# A minibinder against a hydrogenase maturation protease

This site on a hydrogenase maturation protease from a Deltaproteobacteria bacterium poses a mixed chemical problem. An exposed strand (T74 to C78) offers backbone hydrogen bonds, a glycine-rich loop offers few side chains to grip, and a helix presents the positive charges of K140, K143 and K147. The 91-residue binder meets all three surfaces.

Target sequence: MPQKNVIILGVGNLILKDEGVGVHVVKEMENRELPPGVEVIDGGTATMDLLSIIHESEKIIVIDALTSGGQPGTIYRCLPEELMDAPERPLSLHQVDLLDVLLMARQLGGHVSVVIIGVEPKEISCGMELTPEVKAAVPKVIKAIFKELKGMGYA

Starting binder: MKELSKEFLEELKELLKKHQGDYFADYEAVGASVAEGDDDDDDDDDLGLLYIKLRRKGAPEHQTISVIIDVPDFDDEEKKNYEKNKDKLRQ

Predicted starting complex, target first:
């Protein structure tokens, strides 16, 4: 396909420490130069409002806290189907409604591609700051995002 | 597509254990790939990323997750091994 819009979508709750890691990542990316056709969106926790934007996108890179039982700060890459079809799933996105929104967007557009980059949280409690382990993951997540973009031809 | 040997996959599990601890003891390494460092004219010390694909023992074949390891976190010996092997990990 020719050049299309790519959305880098950060989700999570900034007032619950590591739950906000996705939003922290995209706020940091606002300080970066982005290739043409790439948009960074702070989705917060209001995932239904994103449906129209997602529907028009060719690819979405989702950043969220992801519990898999690994060491805090571990960075994961997975696809939505790897999260949805597991009968005894050790994995959990913290913004659970997002999978439903992505499914709706596919029904409307039929071909949106989704990659999830997750970070293992340490603390989900009241507070505005990431734990040191998760904070150290932020620049590495950003590097992973740019590697995804390069693989799609967005240099 | 090159197939990784079981011996190499076990080496990747040992690398993961060294960097992440025993959190993935119930998983098997089933693949790996690299995203090489940016060779464009930037100032970053971007040495690349290693992706280790894991599947929980007994899980269906499609239920995998990749763990991302930042190459600058490697010690000197690990960086040498990464450089030696990265061509067979390209996709």
């Amino acid at each position: 396909m020719p050049q299309k819009n790519v959305i880098i979508l950060g989700v999570g709750n900034l007032i619950l420490k590591d739950e906000g890691v996705g939003v922290h990542v995209v706020k940091e990316m606002e300080n970066r130069e982005l290739p043409p056709g790439v948009e960074v969106i702070d989705g917060g926790t209001a995932t239904m409002d994103l449906l129209s934007i997602i529907h028009e996108s060719e690819k979405i890179i989702v950043i969220d806290a992801l519990t898999s039982g690994g060491q805090p700060g571990t960075i994961y890459r997975c696809l939505p189907e790897e999260l949805m079809d597991a009968p005894e799933r050790p994995l959990s996105l913290h913004q659970v409604d997002l999978l439903d929104v992505l499914l709706m967007a596919r029904q409307l557009g039929g071909h949106v591609s989704v990659v999830i980059i997750g970070v293992e949280p340490k603390e989900i409690s009241c507070g505005m700051e990431l734990t040191p382990e998760v904070k150290a993951a932020v620049p590495k997540v950003i590097k992973a995002i740019f590697k995804e973009l390069k693989g799609m031809g967005y240099a | 597509m090159k197939e990784l040997s079981k011996e190499f996959l076990e080496e990747l599990k040992e690398l993961l254990k060294k960097h992440q601890g025993d959190y993935f003891a119930d998983y098997e390494a089933v693949g790996a790939s690299v995203a090489e460092g940016d060779d464009d004219d930037d100032d970053d010390d971007d040495l690349g990323l290693l992706y280790i694909k894991l599947r929980r023992k007994g899980a269906p074949e499609h239920q995998t997750i990749s763990v991302i390891i930042d190459v600058p976190d490697f010690d000197d010996e690990e960086k040498k091994n990464y450089e030696k092997n990265k061509d067979k990990l390209r996709q």

Structures and outcomes alike are computed, with no laboratory measurement behind them. Each trial modifies the incumbent, the best design so far. Substituted positions belong to the binder, and the residues they contact belong to the target.

## Trial 1: Q20S, D38S, I65E, S66A

Q20, in helix 1, hydrogen-bonds to T74, and loop residue D38 grazes K147. In strand 3, I65 rests against Y76, while S66 contacts R77 and pairs with its backbone. For binding, the set is predicted to be detrimental.

S20 trades T74 for a backbone bond to Q71, and A66 keeps only the backbone pairing. E65 leaves Y76 and forms a salt bridge with R89, but sits near the negative E82. Lost packing and charge repulsion may both contribute.

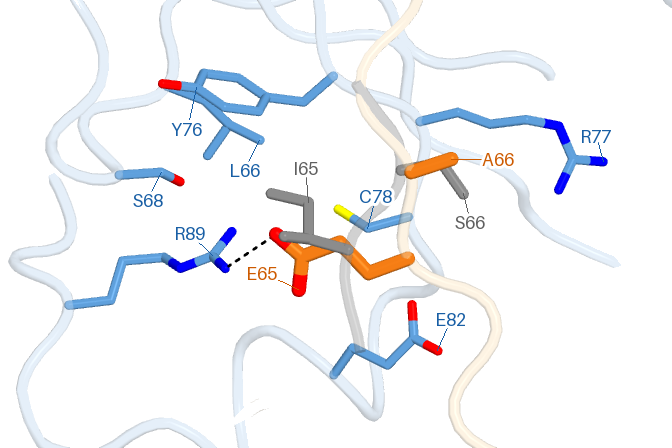
I65E and S66A near target Y76, R77, E82 and R89, with old side chains gray, new ones orange and target residues blue. Each close-up shows one of several predicted models, with close polar atoms joined by dashes; the text counts only contacts that most of the models share.

## Trial 2: Y23M, L49V, P72F, D73E

Loop residue Y23 covers G69 to Q71, and L49, in strand 2, lies against K143, A144 and K147. After strand 3, P72 skims K143 and D73 forms a salt bridge with K140. In silico, affinity declines sharply relative to the incumbent.

M23 still touches G70 and Q71, and F72 adds little. V49 reaches only K147, and E73 loses the salt bridge despite keeping the charge. A looser hold on the target helix is a plausible cause.

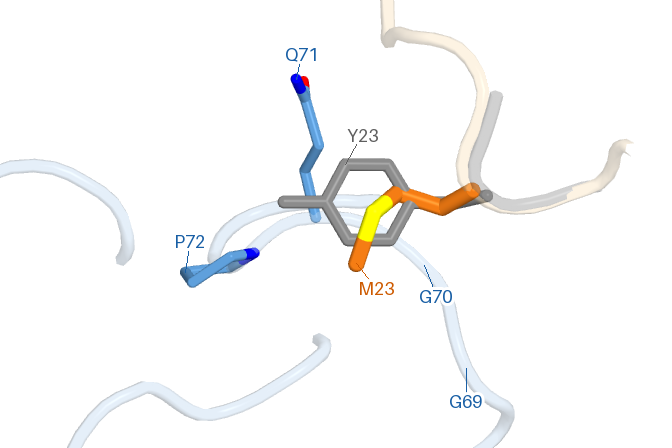
Y23M beside target G69, G70 and Q71.

## Trial 3: S66Q, I68W

Both positions pair with the target strand, S66 with R77 and I68 with I75, and the I68 side chain nestles against I75 and R77. With these substitutions, the binder is predicted to become much weaker.

The backbone bonds survive, but W68 contacts K140 in place of R77, and binder Q20 and V67 lose their packing against T74. The bulky indole may disturb the fit, though Q66 could share the blame.

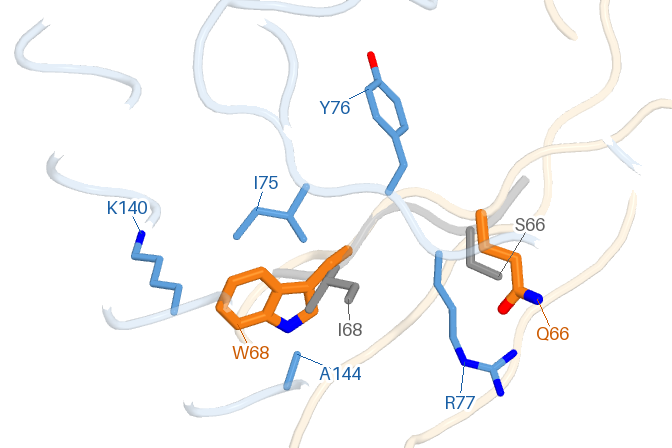
I68W and S66Q near target I75, R77 and K140.

## Trial 4: Y23A, I69F

Y23 lies over the target's glycine-rich loop, while I69, in strand 3, has no stable target contact. The predicted effect on binding is favorable.

A23 only brushes G69 and G70, and F69 makes no lasting contact. Binder Q20, however, now leans on Q71 and hydrogen-bonds to its backbone. Removing the tyrosine may let Q20 settle in, or F69 may act through the binder's fold. Both substitutions carry forward.

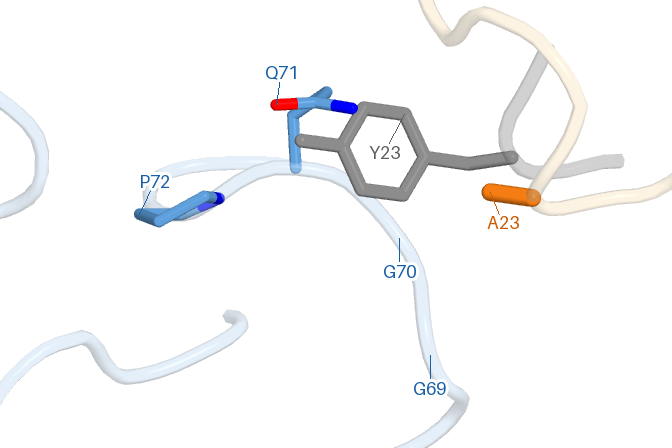
Y23A beside target G69, G70 and Q71.

## Trial 5: Q20N, F24H

Q20 now links Q71 and T74, and loop residue F24 sits against G70 and Y76. This variant is modelled as a weaker binder than the incumbent.

N20 keeps T74 but loses Q71, perhaps because it is a methylene shorter. H24 keeps Y76 and hydrogen-bonds to S68, but gives up G70. The new bond apparently cannot offset the losses.

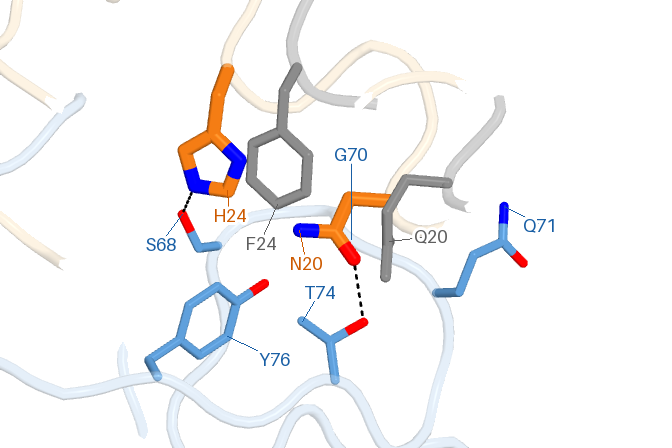
Q20N and F24H among target S68, G70, Q71, T74 and Y76.

## Trial 6: I65L, S66V

I65 touches Y76, and S66 pairs with R77. For binding, the two substitutions are predicted to be neutral.

L65 retains Y76 and adds S68, while V66 preserves the R77 contacts. Position 65 remains nonpolar, and valine suits a strand, which probably explains the tolerance. The incumbent stays.

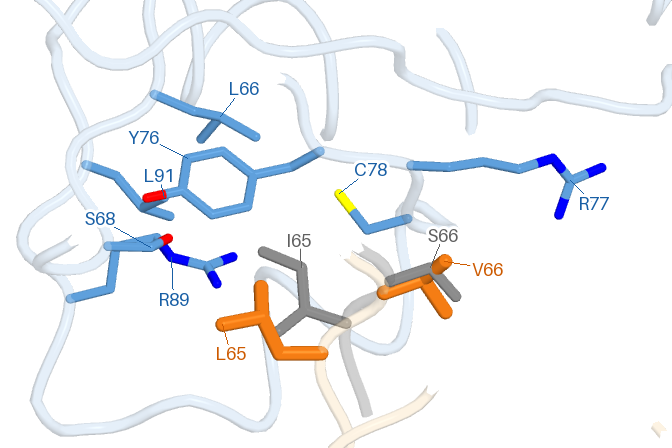
I65L and S66V near target S68, Y76 and R77.

## Trial 7: Q20L, D45T

Q20 hydrogen-bonds to Q71 and T74, whereas loop residue D45 only grazes K143. Computed affinity falls below the incumbent's.

L20 still touches T74, but its side chain cannot hydrogen-bond and it loses Q71. T45 has no persistent contact. Together with the serine and asparagine variants, this suggests that position 20 needs both reach and polarity.

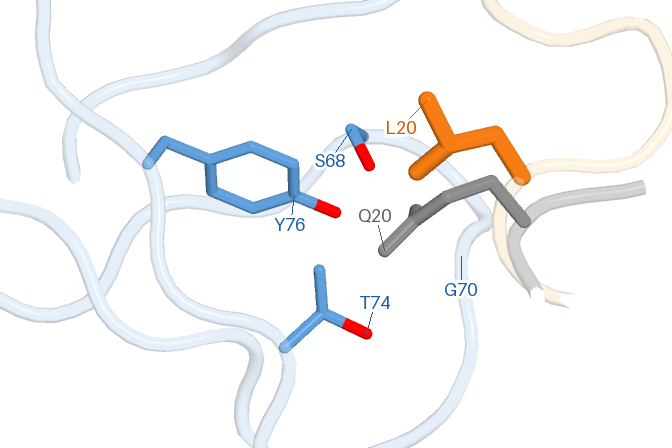
Q20L near target G70, T74 and Y76, with the old binder laid onto the new pose.

## Trial 8: F24A, D70Q

F24 covers G70 and Y76. D70, in strand 3, touches K140 and forms a salt bridge with K143. Once both are replaced, the predicted binding is far weaker.

A24 no longer engages the target, and the neutral Q70 keeps K140 but loses the bridge. Aromatic packing and a charge pair vanish together, so either or both could account for the drop.

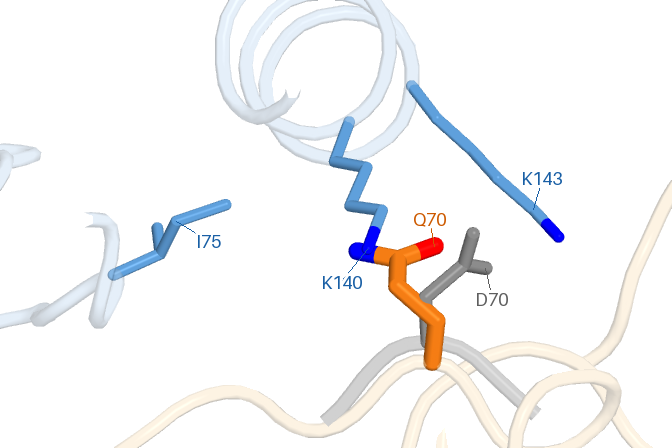
D70Q near target I75, K140 and K143.

## Trial 9: A23I, F24H

A23 lightly touches G69 and G70, next to the contact of F24 with G70 and Y76. The computed effect on binding is strongly unfavorable.

I23 presses against both glycines, H24 loses steady contact, and binder Q20 loses packing and a hydrogen bond with Q71. Since H24 can reach Y76 when position 23 is alanine (trial 5), the branched isoleucine may be holding its neighbors away from the target.

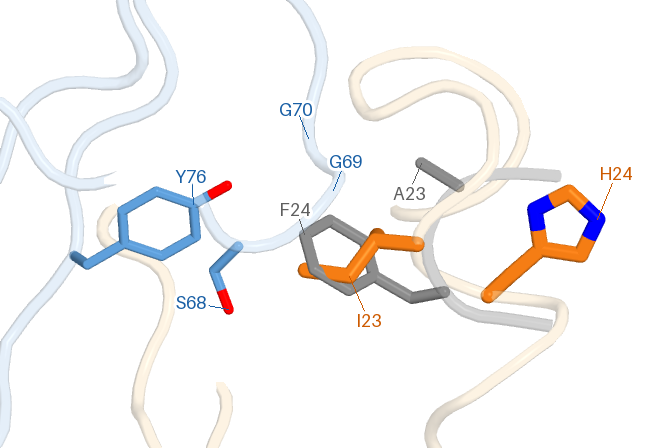
A23I and F24H near target G69, G70 and Y76.

## Trial 10: S66Q, I68D

S66 pairs with R77, and the I68 side chain now spans I75, Y76 and R77. The variant is expected to bind far more weakly than the incumbent.

Backbone pairing again persists, but D68 touches only I75. A short, charged side chain is probably a poor substitute for nonpolar packing here. Because Q66 also accompanies the tryptophan in trial 3, neither trial isolates position 68.

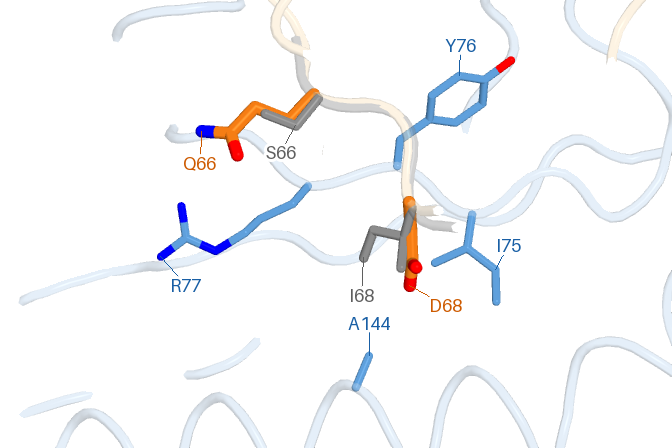
I68D and S66Q near target I75, Y76 and R77.

## Trial 11: F8L, Y27F, I65V, P72V

F8, in helix 1, makes no stable target contact. Y27, in strand 1, skims S68, I65 touches Y76, and P72 grazes K143. For binding, this combination is predicted to be beneficial.

F27 meets P90, and V65 contacts P90 and L91 as well as Y76. L8 and V72 make little or no contact. Elsewhere, binder Q63 reaches A86 and D70 gains a salt bridge with K140. New nonpolar packing against the target's P90 loop is a likely contributor, although no substitution is isolated. All four carry forward.

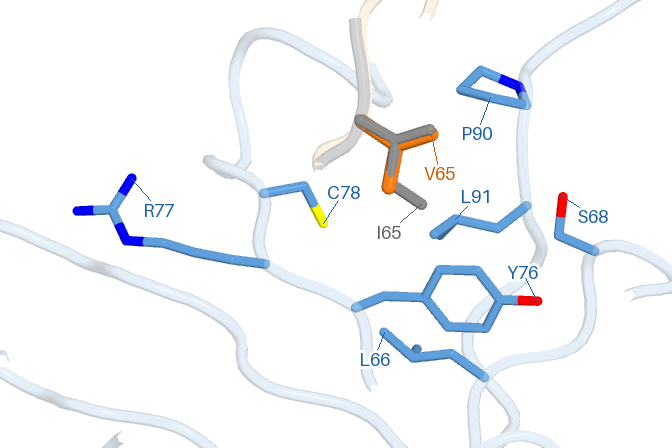
I65V near target Y76, P90 and L91.

## Trial 12: E36Y, T64H

Both residues lie in loops: E36 makes a backbone hydrogen bond to K147, and T64 hydrogen-bonds to E82. In silico, affinity is on par with the incumbent's.

Y36 keeps the backbone bond, which needs no particular side chain. H64 rests against E82 without the hydrogen bond, while binder H62 gains one to the M84 backbone. These exchanges may balance, and neither substitution is kept.

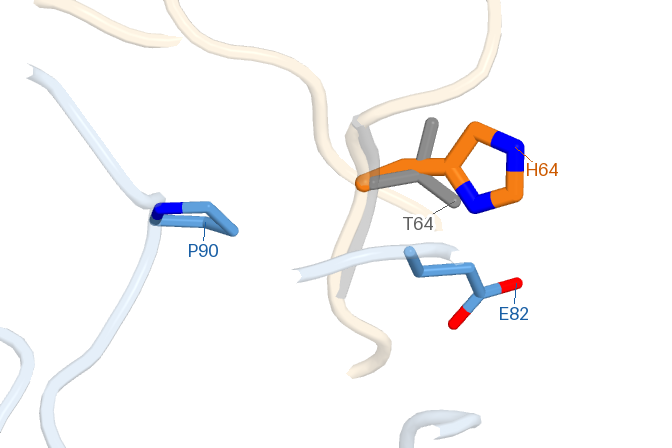
T64H near target E82 and P90.

## Trial 13: L49W, T64H

L49 fits against K143, A144 and K147, and T64 bonds to E82. With these substitutions, the binder is predicted to become weaker.

W49 extends to K140 and H64 bonds to the E82 backbone, but binder A35 loses K147 and V65 loses L91. T64H is tolerated in trial 12, so suspicion falls on the tryptophan, whose bulk may displace other contacts.

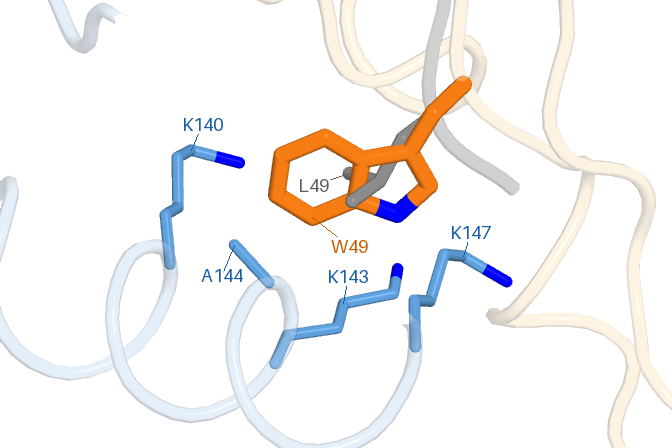
L49W against target K140, K143, A144 and K147.

## Trial 14: D45R, R56K

D45 now makes a backbone hydrogen bond to K143, and R56, in strand 2, brushes E88 and R89. The predicted effect on binding is essentially null.

R45 keeps the backbone bond, and K56 has no stable contact. Even a charge reversal is tolerated, presumably because position 45 engages through its main chain. The incumbent is unchanged.

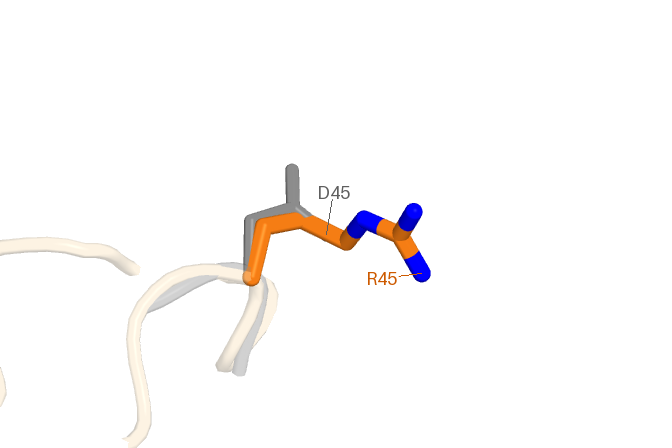
D45R, with no target residue close enough to be drawn.

## Trial 15: L49E, D70H

L49 lies along the target helix, and D70 forms salt bridges with K140 and K143. The variant is modelled as a weaker binder than the incumbent.

E49 gains a salt bridge with K147 but loses K143 and A144. H70 touches K140 without either bridge, and binder I68 loses Y76 and R77. The new charge pair seems not to replace the lost packing and bridges.

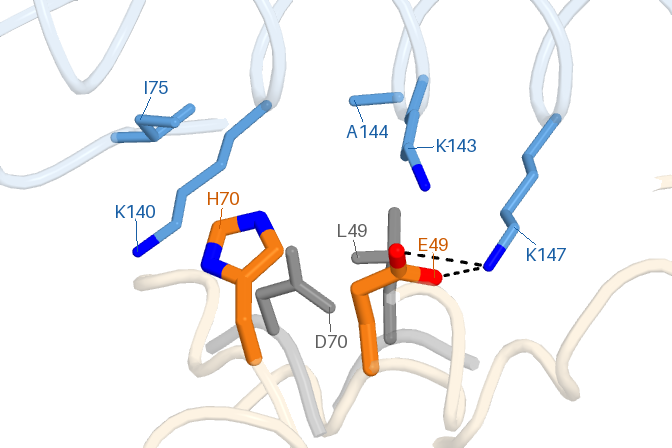
L49E and D70H near target K140, K143, A144 and K147.

## What the target wants from a binder

The best design comes from trial 11 and carries F8L, Y23A, Y27F, I65V, I69F and P72V. Its interface is confidently modelled, and it is predicted to bind better than the start.

Final binder: MKELSKELLEELKELLKKHQGDAFADFEAVGASVAEGDDDDDDDDDLGLLYIKLRRKGAPEHQTVSVIFDVVDFDDEEKKNYEKNKDKLRQ

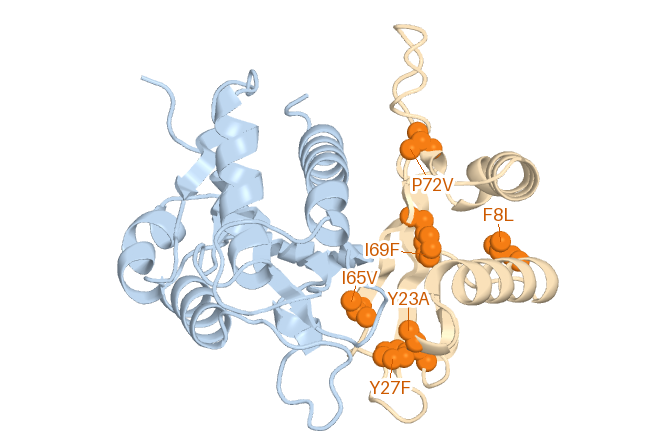
The final complex, with the target pale blue, the binder pale orange and side chains that differ from the start as orange spheres.

The predictions favor a strand that pairs with target I75 and R77 through binder positions 68 and 66, with isoleucine at 68 and serine or valine at 66. Nonpolar side chains flank it: F24 against target G70 and Y76, and F27 and V65 toward target P90. At the glycine-rich loop, they favor a small residue at binder position 23 and a glutamine at 20 that reaches target Q71 and T74.

Along the target helix, they favor leucine at binder position 49, against A144 and the lysine stems, with binder D46, D70 and D73 meeting the lysine charges. Binder positions 36, 45 and 64 appear permissive.

Because every trial combines substitutions, these preferences remain inferences. The predictions argue against tryptophan or an acid at binder positions 49 and 68, an acid at 65, replacing Q20 or F24, and neutralizing D70.